# A helical minibinder against a Variovorax OmpA family protein

Target, an OmpA family protein from Variovorax: MNFSDIPLTAIRSSLMLWITCAYSVAFATSPARMTTNVRFDENSSLLEPNAIVELERLVCKVKGARVAYLWLYAHAAKGEHNPENLALGRALAVRAFMLASSASIEHIEIRNGSDTEPIKSNATETGRAINRHVELEVNFAEGPAGWGEECGQPAPLS

Starting binder, 65 residues: MTDEEIIELLEKLIKRLKKAIEKAQKKMETGKGNTSPKEVIVFFFLQKKYVKVKLKLEKVKKRIQ

A model of the two together, with the target as the first chain:
């Protein structure tokens, strides 16, 4: 080994080790999961414009990532008809949207909470409106390059 | 057409889209984990169309307020 080569080679090898370590640390500090929530009208599993806006924001935020798991936790409020089937329908609507989107998702899983897992009181309409929801939990296999300002505005639907 | 006539037409279209989406969703429910890609794509296009029409209706309603 020529030492005019060795200092440059040794310096570059050390820099490559530090760069590799920095990449490993950056991946270790990247978000491993994120959550969002979409709500539904009473006795409906229809994705209203506000739900679509939230789903499109999520698709944008995961752009360039590999999603290992997308968990869908689906719920109905007390007083809704056929709450287990309704919550399933809400989850399937969200699943269909995400499957048809540009997001790279390896697995989508559904947990049906029916009307048995309220997050707010069912005694008020305000609480019931909050309980009519699907929570989306994204678990990354490979995180996005950045959490962009470009995702602050919903895409036009026209 | 008048804005009132446009509103009536869009409301009729929304009613038909809701029925078609409900039908497509029931197909996905009965297929459970075996929902075909075609059923997913049909559901997605119906949902996107519904949202487009609903937003257009809201715009037209604002013009006459």
């Amino acid at each position: 080994m020529n030492f005019s080569d060795i200092p440059l080679t040794a310096i570059r090898s050390s820099l490559m080790l530090w760069i590799t370590c920095a990449y490993s640390v950056a991946f270790a500090t990247s978000p491993a999961r994120m959550t969002t929530n979409v709500r539904f009208d009473e006795n409906s599993s229809l994705l209203e414009p506000n739900a679509i806006v939230e789903l499109e924001r999520l698709v944008c935020k995961v752009k360039g990532a590999r999603v290992a798991y997308l968990w869908l936790y689906a719920h109905a409020a007390k007083g809704e008809h056929n709450p287990e089937n309704l919550a399933l329908g809400r989850a399937l609507a969200v699943r269909a949207f995400m499957l048809a989107s540009s997001a790279s998702i390896e697995h989508i899983e559904i947990r049906n909470g029916s009307d048995t897992e309220p997050i707010k009181s069912n005694a008020t309409e305000t609480g019931r409106a909050i309980n009519r929801h699907v929570e989306l939990e994204v678990n990354f296999a490979e995180g996005p390059a950045g959490w962009g300002e470009e995702c602050g505005q919903p895409a036009p639907l026209s | 057409m008048t804005d009132e006539e446009i509103i009536e037409l869009l409301e009729k279209l929304i009613k038909r889209l809701k029925k078609a989406i409900e039908k497509a969703q029931k197909k996905m429910e009965t297929g459970k984990g075996n929902t075909s890609p075609k059923e997913v794509i049909v559901f997605f296009f119906l949902q996107k169309k519904y949202v487009k029409v609903k937003l257009k209706l809201e715009k037209v309603k604002k013009r006459i307020q």

The site combines a target loop, S45 to E48, with two helical stretches, one carrying P49, I52 and E56, the other running from N85 to S101. Much of it is nonpolar, though target E48 and E56 are acidic. The binder meets it with two helices.

All structures and effects on binding here come from computation, not experiment. Each trial mutates the reference, meaning the best design so far, and is compared with it. Residues belong to the binder unless marked as the target's.

## The binder's helices against the nonpolar surface

Problem 1. What does E29->I, in helix 1, do?

Solution. Computed binding goes up. E29 rests against target L92, while isoleucine reaches both target L88 and L92, and M28 also gains contact with target L92. A nonpolar side chain probably suits these leucines better than a charged one. This design becomes the reference.

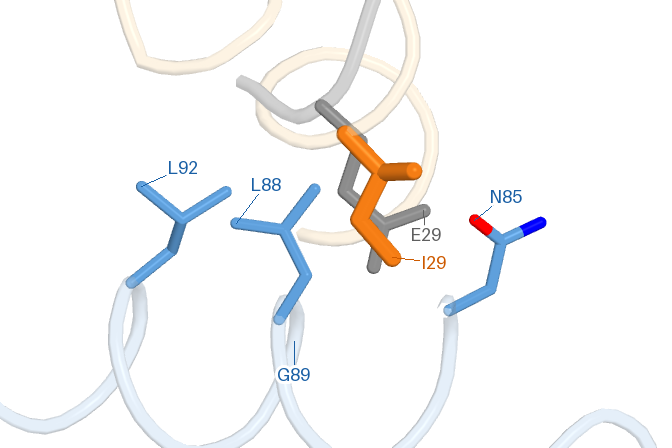
E29->I, with the old side chain in gray, the new one in orange, and target N85, L88, G89 and L92 in blue. Only one of the repeated predictions is pictured each time, with dashes for its possible hydrogen bonds; the text counts only contacts that most of the models share.

Problem 2. How does V51->A, in helix 2, fare?

Solution. It comes out far ahead in the prediction and is kept. Both side chains touch target P49 and I52. Elsewhere, Q47 gains a hydrogen bond to the backbone of target A93, K48 meets target F97, and V40 leaves target L99. The smaller residue may let helix 2 settle more snugly.

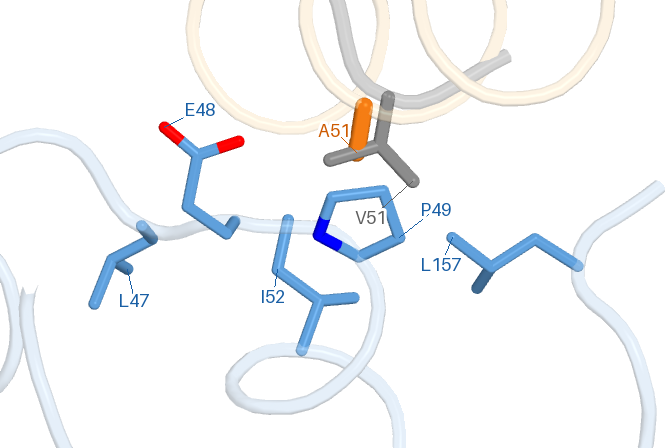
V51->A beside target P49 and I52.

Problem 3. What follows from F44->L, in helix 2?

Solution. Computed binding goes down sharply, so F44 stays. Its ring lies against target F97, A100 and S101, whereas leucine misses the serine. The hydrogen bond from Q47 also moves from the backbone of target A93 to that of target L47. This patch seems to prefer a broad, flat ring.

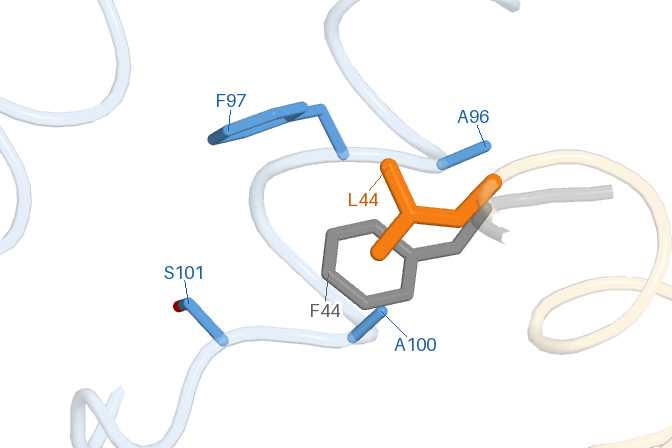
F44->L beside target F97, A100 and S101.

Problem 4. How does Q47->H, in helix 2, compare with the reference?

Solution. It comes out far behind in the prediction and is dropped. Glutamine touches target L47 and hydrogen-bonds to the backbone of target A93. Histidine touches target L46 and L47 and bonds to the latter's backbone instead. The exchange may be costly here, though the contacts do not explain so large a fall.

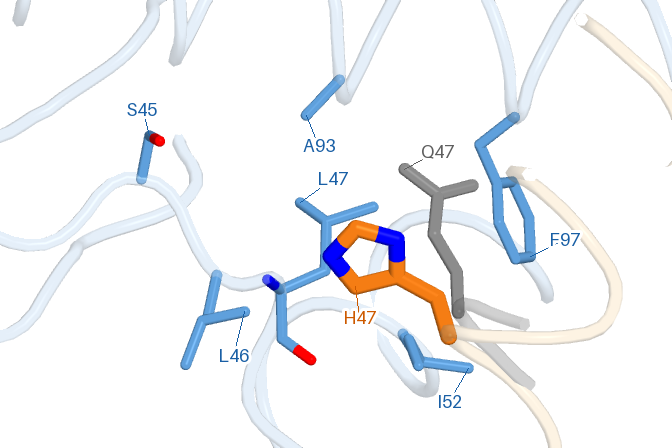
Q47->H among target L46, L47 and A93.

Problem 5. What is the effect of F44->Y?

Solution. It is expected to hurt, and the reference stands. Tyrosine keeps target F97 and A100 but, like leucine, loses target S101. Retaining the ring may limit the damage, while the added hydroxyl probably fits this largely nonpolar patch poorly.

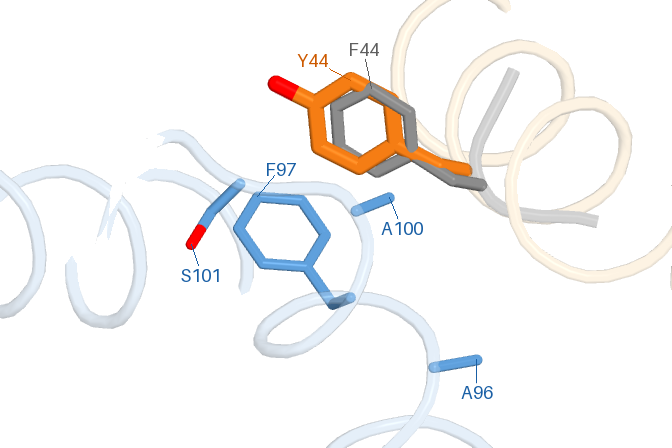
F44->Y beside target F97, A100 and S101.

Problem 6. What does L55->Y, farther along helix 2, do?

Solution. Computed binding is about unchanged, and L55 stays. Leucine touches target P49, while tyrosine touches target L157, near the end of that chain. One nonpolar contact appears to replace another of similar value.

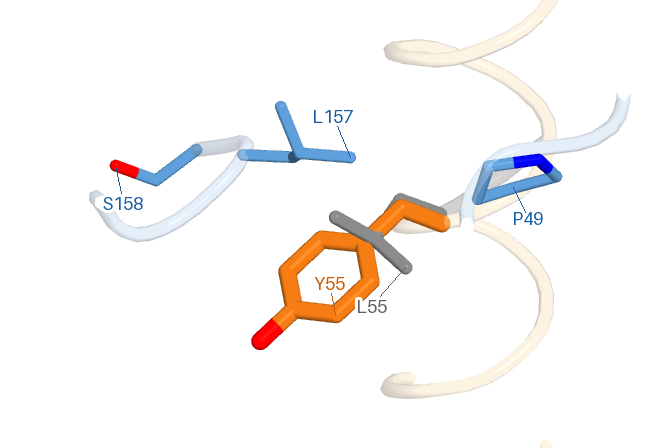
L55->Y with target P49, L157 and S158.

Problem 7. How does the helix 2 pair F43->Y/L55->V fare?

Solution. It comes out behind in the prediction and is discarded. Y43 keeps the contacts with target A93 and A96, and V55 keeps target P49 while adding target L157. I29 picks up target L92, and Q47 rests against target A93. These gains do not explain the decline, and neither mutation can be singled out.

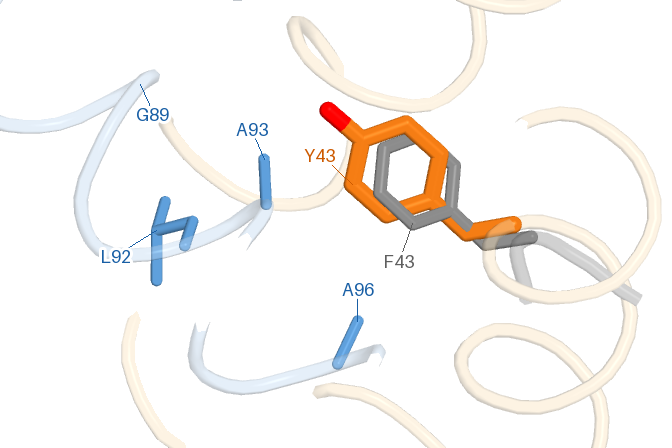
F43->Y beside target L92, A93 and A96.

Problem 8. What happens with F43->H?

Solution. Computed binding goes down, so F43 remains. Histidine still touches target A93 and A96, and M28, I29 and V40 gain nonpolar contacts. However, Q25 and Q47 lose their hydrogen bonds to the backbone at target G89 and A93, respectively. A more polar ring may suit the alanines less well and disturb its neighbours.

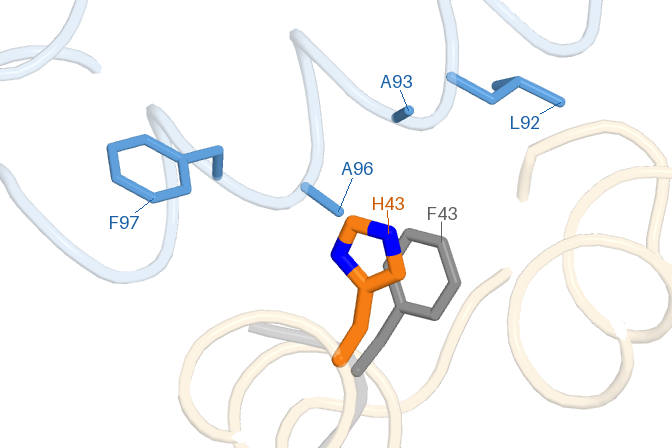
F43->H beside target A93 and A96.

## The target loop and its flanking helices

Problem 9. What does Y50->Q/A51->F, in helix 2, do?

Solution. It is expected to hurt greatly and is not kept. Y50 lies against target L46 and E48 and hydrogen-bonds to the latter, while A51 touches target P49 and I52. Neither replacement holds a lasting contact. The binder shifts, bringing E22 and Q25 onto target L46 and taking Q25 off target G89. Crowding at position 51, loss of the ring at 50, or both could be responsible.

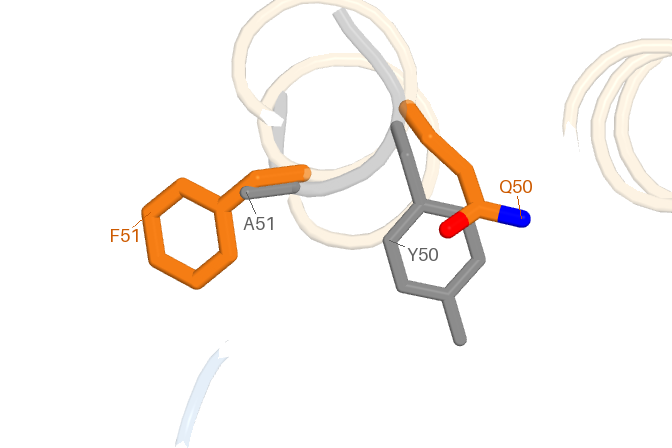
Y50->Q/A51->F, with the old binder laid onto the new pose and no target residue near enough to draw.

Problem 10. How does K18->R/F44->Y, one mutation in each helix, compare?

Solution. It comes out behind in the prediction, leaving the reference in place. Arginine touches target L46 as lysine does, and Y44 again misses target S101. Q25 moves its backbone hydrogen bond from target G89 to target S45, and Q47 loses its bond to target A93. F44->Y alone fares similarly, so it could account for this result.

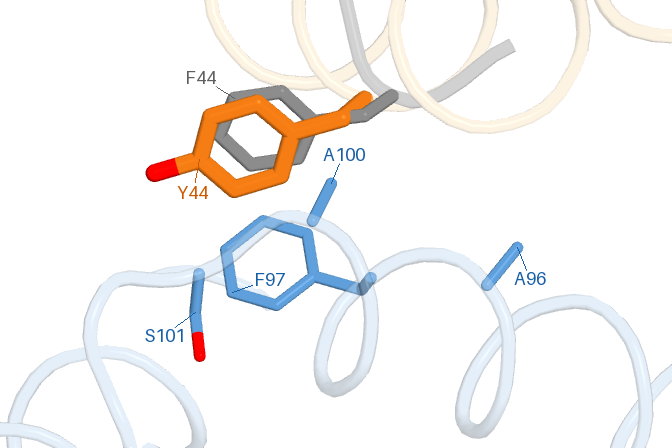
F44->Y with target A96, F97, A100 and S101.

Problem 11. What follows from K18->M/V40->I, also spanning both helices?

Solution. Computed binding stays about level, and neither mutation is carried forward. Methionine preserves the contact with target L46. Isoleucine keeps valine's contact with target A96 and adds target L99. Both positions seem to tolerate these changes, although opposing effects could cancel.

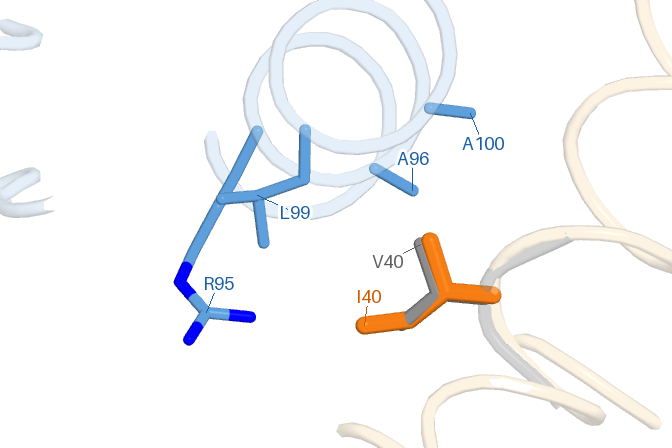
V40->I beside target A96 and L99.

Problem 12. What does Q25->E/Q47->H, in helices 1 and 2, do?

Solution. The pair is expected to help and becomes the reference. E25 keeps the hydrogen bond to target S45 and still touches target G89, though it no longer bonds to that backbone. H47 again swaps the backbone bond from target A93 to target L47, but now lies against target L46, L47 and A93. I29, V40 and F43 gain target N85, L99 and L92, respectively, while M28 leaves target L92.

Q47->H alone falls far behind the same reference, so E25 makes the difference when histidine is present, perhaps by letting the helices seat differently. Q25->E alone is untested.

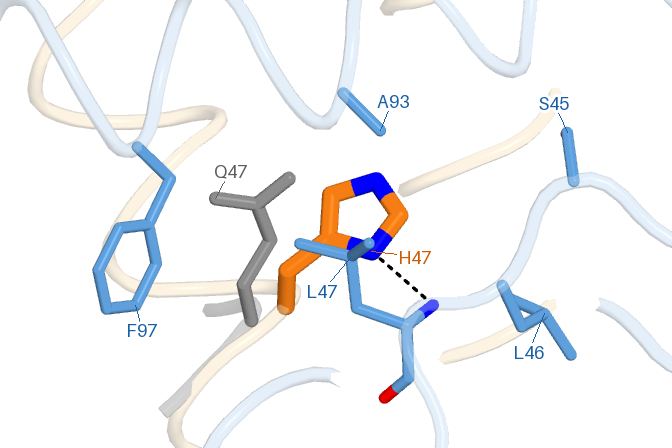
Q47->H among target S45, L46, L47 and A93.

Problem 13. How does H47->R/K52->E, in helix 2, fare?

Solution. Computed binding goes down steeply, and the pair is dropped. The binder can no longer be placed reliably, so its new contacts are unknown. In the reference, H47 spans target L46, L47 and A93, while K52 has no persistent partner on the target. A long, charged arginine may fit badly there, but the charge reversal at 52 could also contribute.

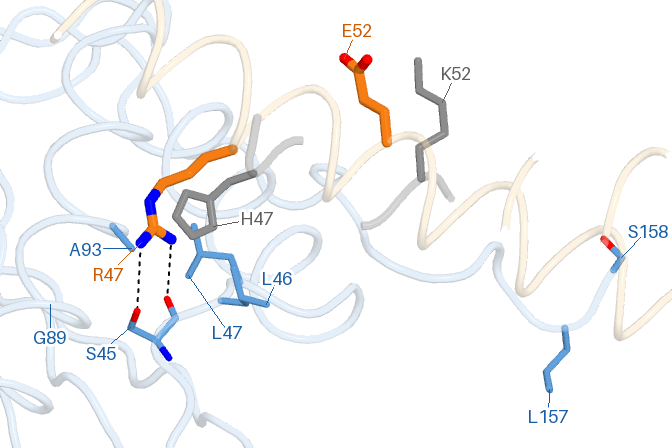
H47->R/K52->E with target L46, L47, A93 and L157.

Problem 14. What is the effect of K32->E/Y50->F, in the binder's loop and helix 2?

Solution. The prediction is roughly a tie, so the reference is retained. Neither residue at position 32 makes lasting contact with the target. Phenylalanine covers target L46, L47 and E48 as tyrosine does, but lacks the hydrogen bond to target E48. This suggests that the ring matters more than its hydroxyl.

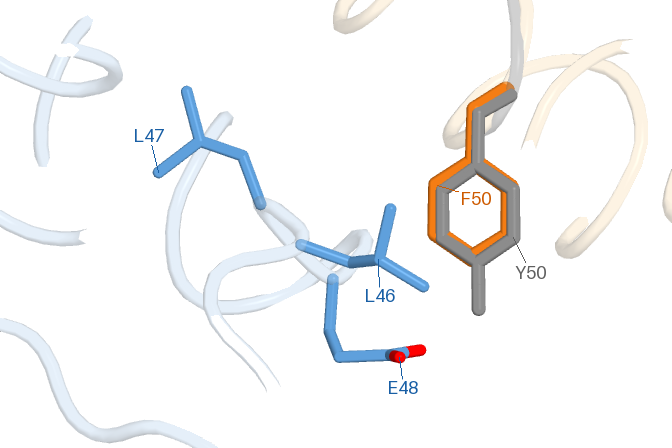
Y50->F beside target L46, L47 and E48.

Problem 15. What happens with E25->K, in helix 1?

Solution. It comes out far behind in the prediction, and E25 stays. Lysine still hydrogen-bonds to target S45 but loses target G89. I29 also parts from target N85 and L88, and F43 from target L92. The longer, positive side chain may loosen the fit along that target helix.

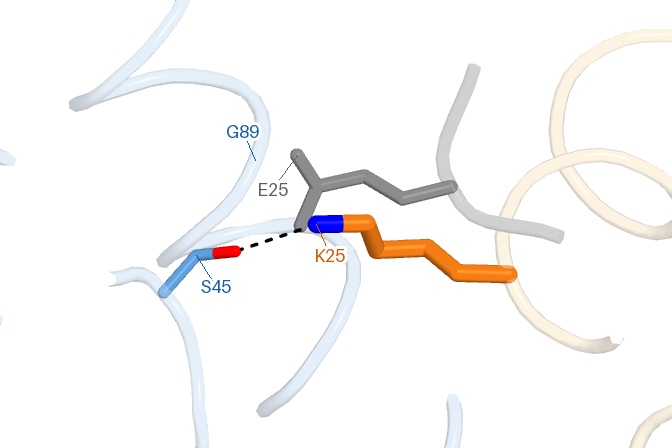
E25->K beside target S45 and G89.

Problem 16. How does Y50->K compare with the reference?

Solution. It is expected to hurt severely and is rejected. Tyrosine covers target L46, L47 and E48, but the lysine variant has no dependable placement from which to read contacts. Although lysine could in principle pair with target E48, it probably cannot replace the ring's broad packing surface.

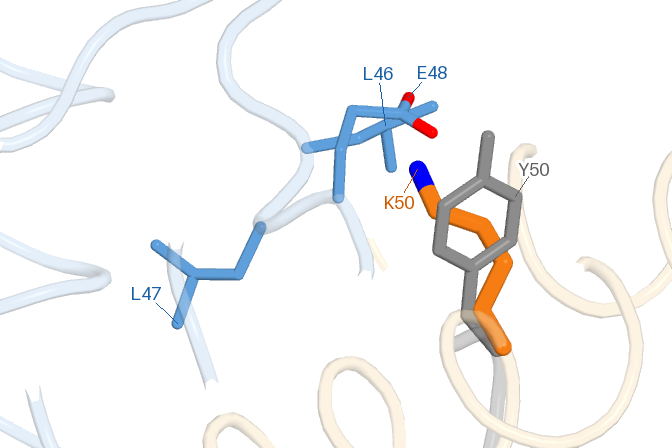
Y50->K, with the variant laid onto the earlier design's pose beside target L46, L47 and E48.

Problem 17. What does F43->N/K54->E, in helix 2, do?

Solution. Computed binding goes far down, and the reference holds. F43 normally lies against target L92, A93 and A96, while K54 forms a salt bridge with target E48 and touches target P49. The variant's position is too uncertain to assign contacts. Lost nonpolar packing and repulsion from target E48 are both plausible causes, which this trial cannot separate.

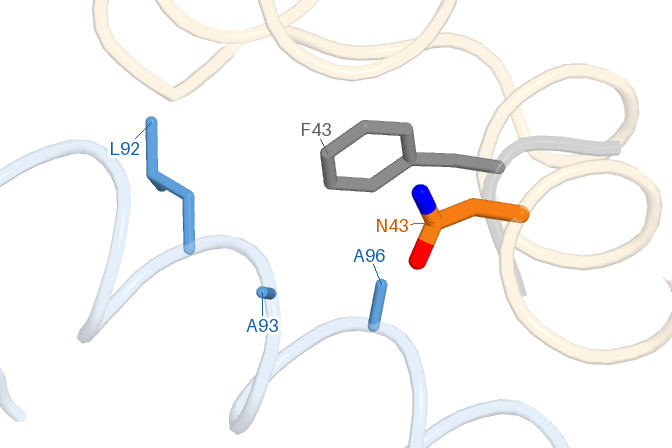
F43->N with target L92, A93 and A96.

## The whole interface

The best design is the reference from trial 12. It carries Q25->E/E29->I/Q47->H/V51->A and comes out far ahead of the start in the prediction, with a confidently modelled interface.

Final binder: MTDEEIIELLEKLIKRLKKAIEKAEKKMITGKGNTSPKEVIVFFFLHKKYAKVKLKLEKVKKRIQ

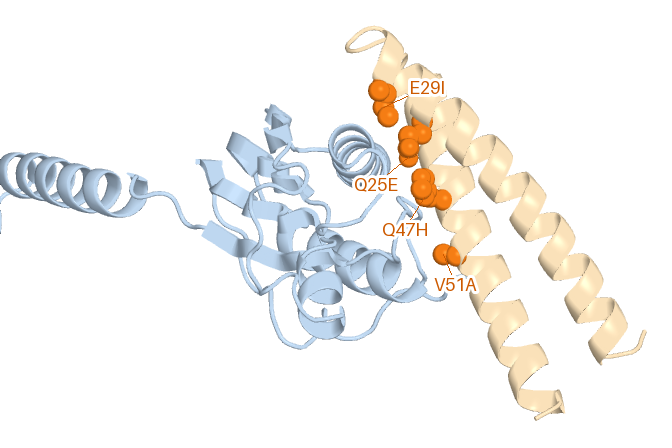
The final complex, with the target in pale blue, the binder in pale orange, and side chains that differ from the start as orange spheres.

Along the target helix from N85 to S101, the predictions favor nonpolar side chains: isoleucine at binder position 29 and phenylalanine at 43 and 44. They disfavor histidine at 43 and leucine or tyrosine at 44. Against target P49 and I52, they strongly prefer a small alanine to valine at 51.

At the target loop, they favor an aromatic ring at 50, apparently with or without a hydroxyl, and histidine at 47 provided glutamate occupies 25. Lysine at 25 or 50 is best avoided. K48 and K54 form modelled salt bridges with target E56 and E48, though neither is tested alone, and positions 18, 40 and 55 appear more tolerant. Overall, the predictions favor a binder that lays rings over the nonpolar patches, stays small at 51, and has polar residues at 25 and 47 that suit each other.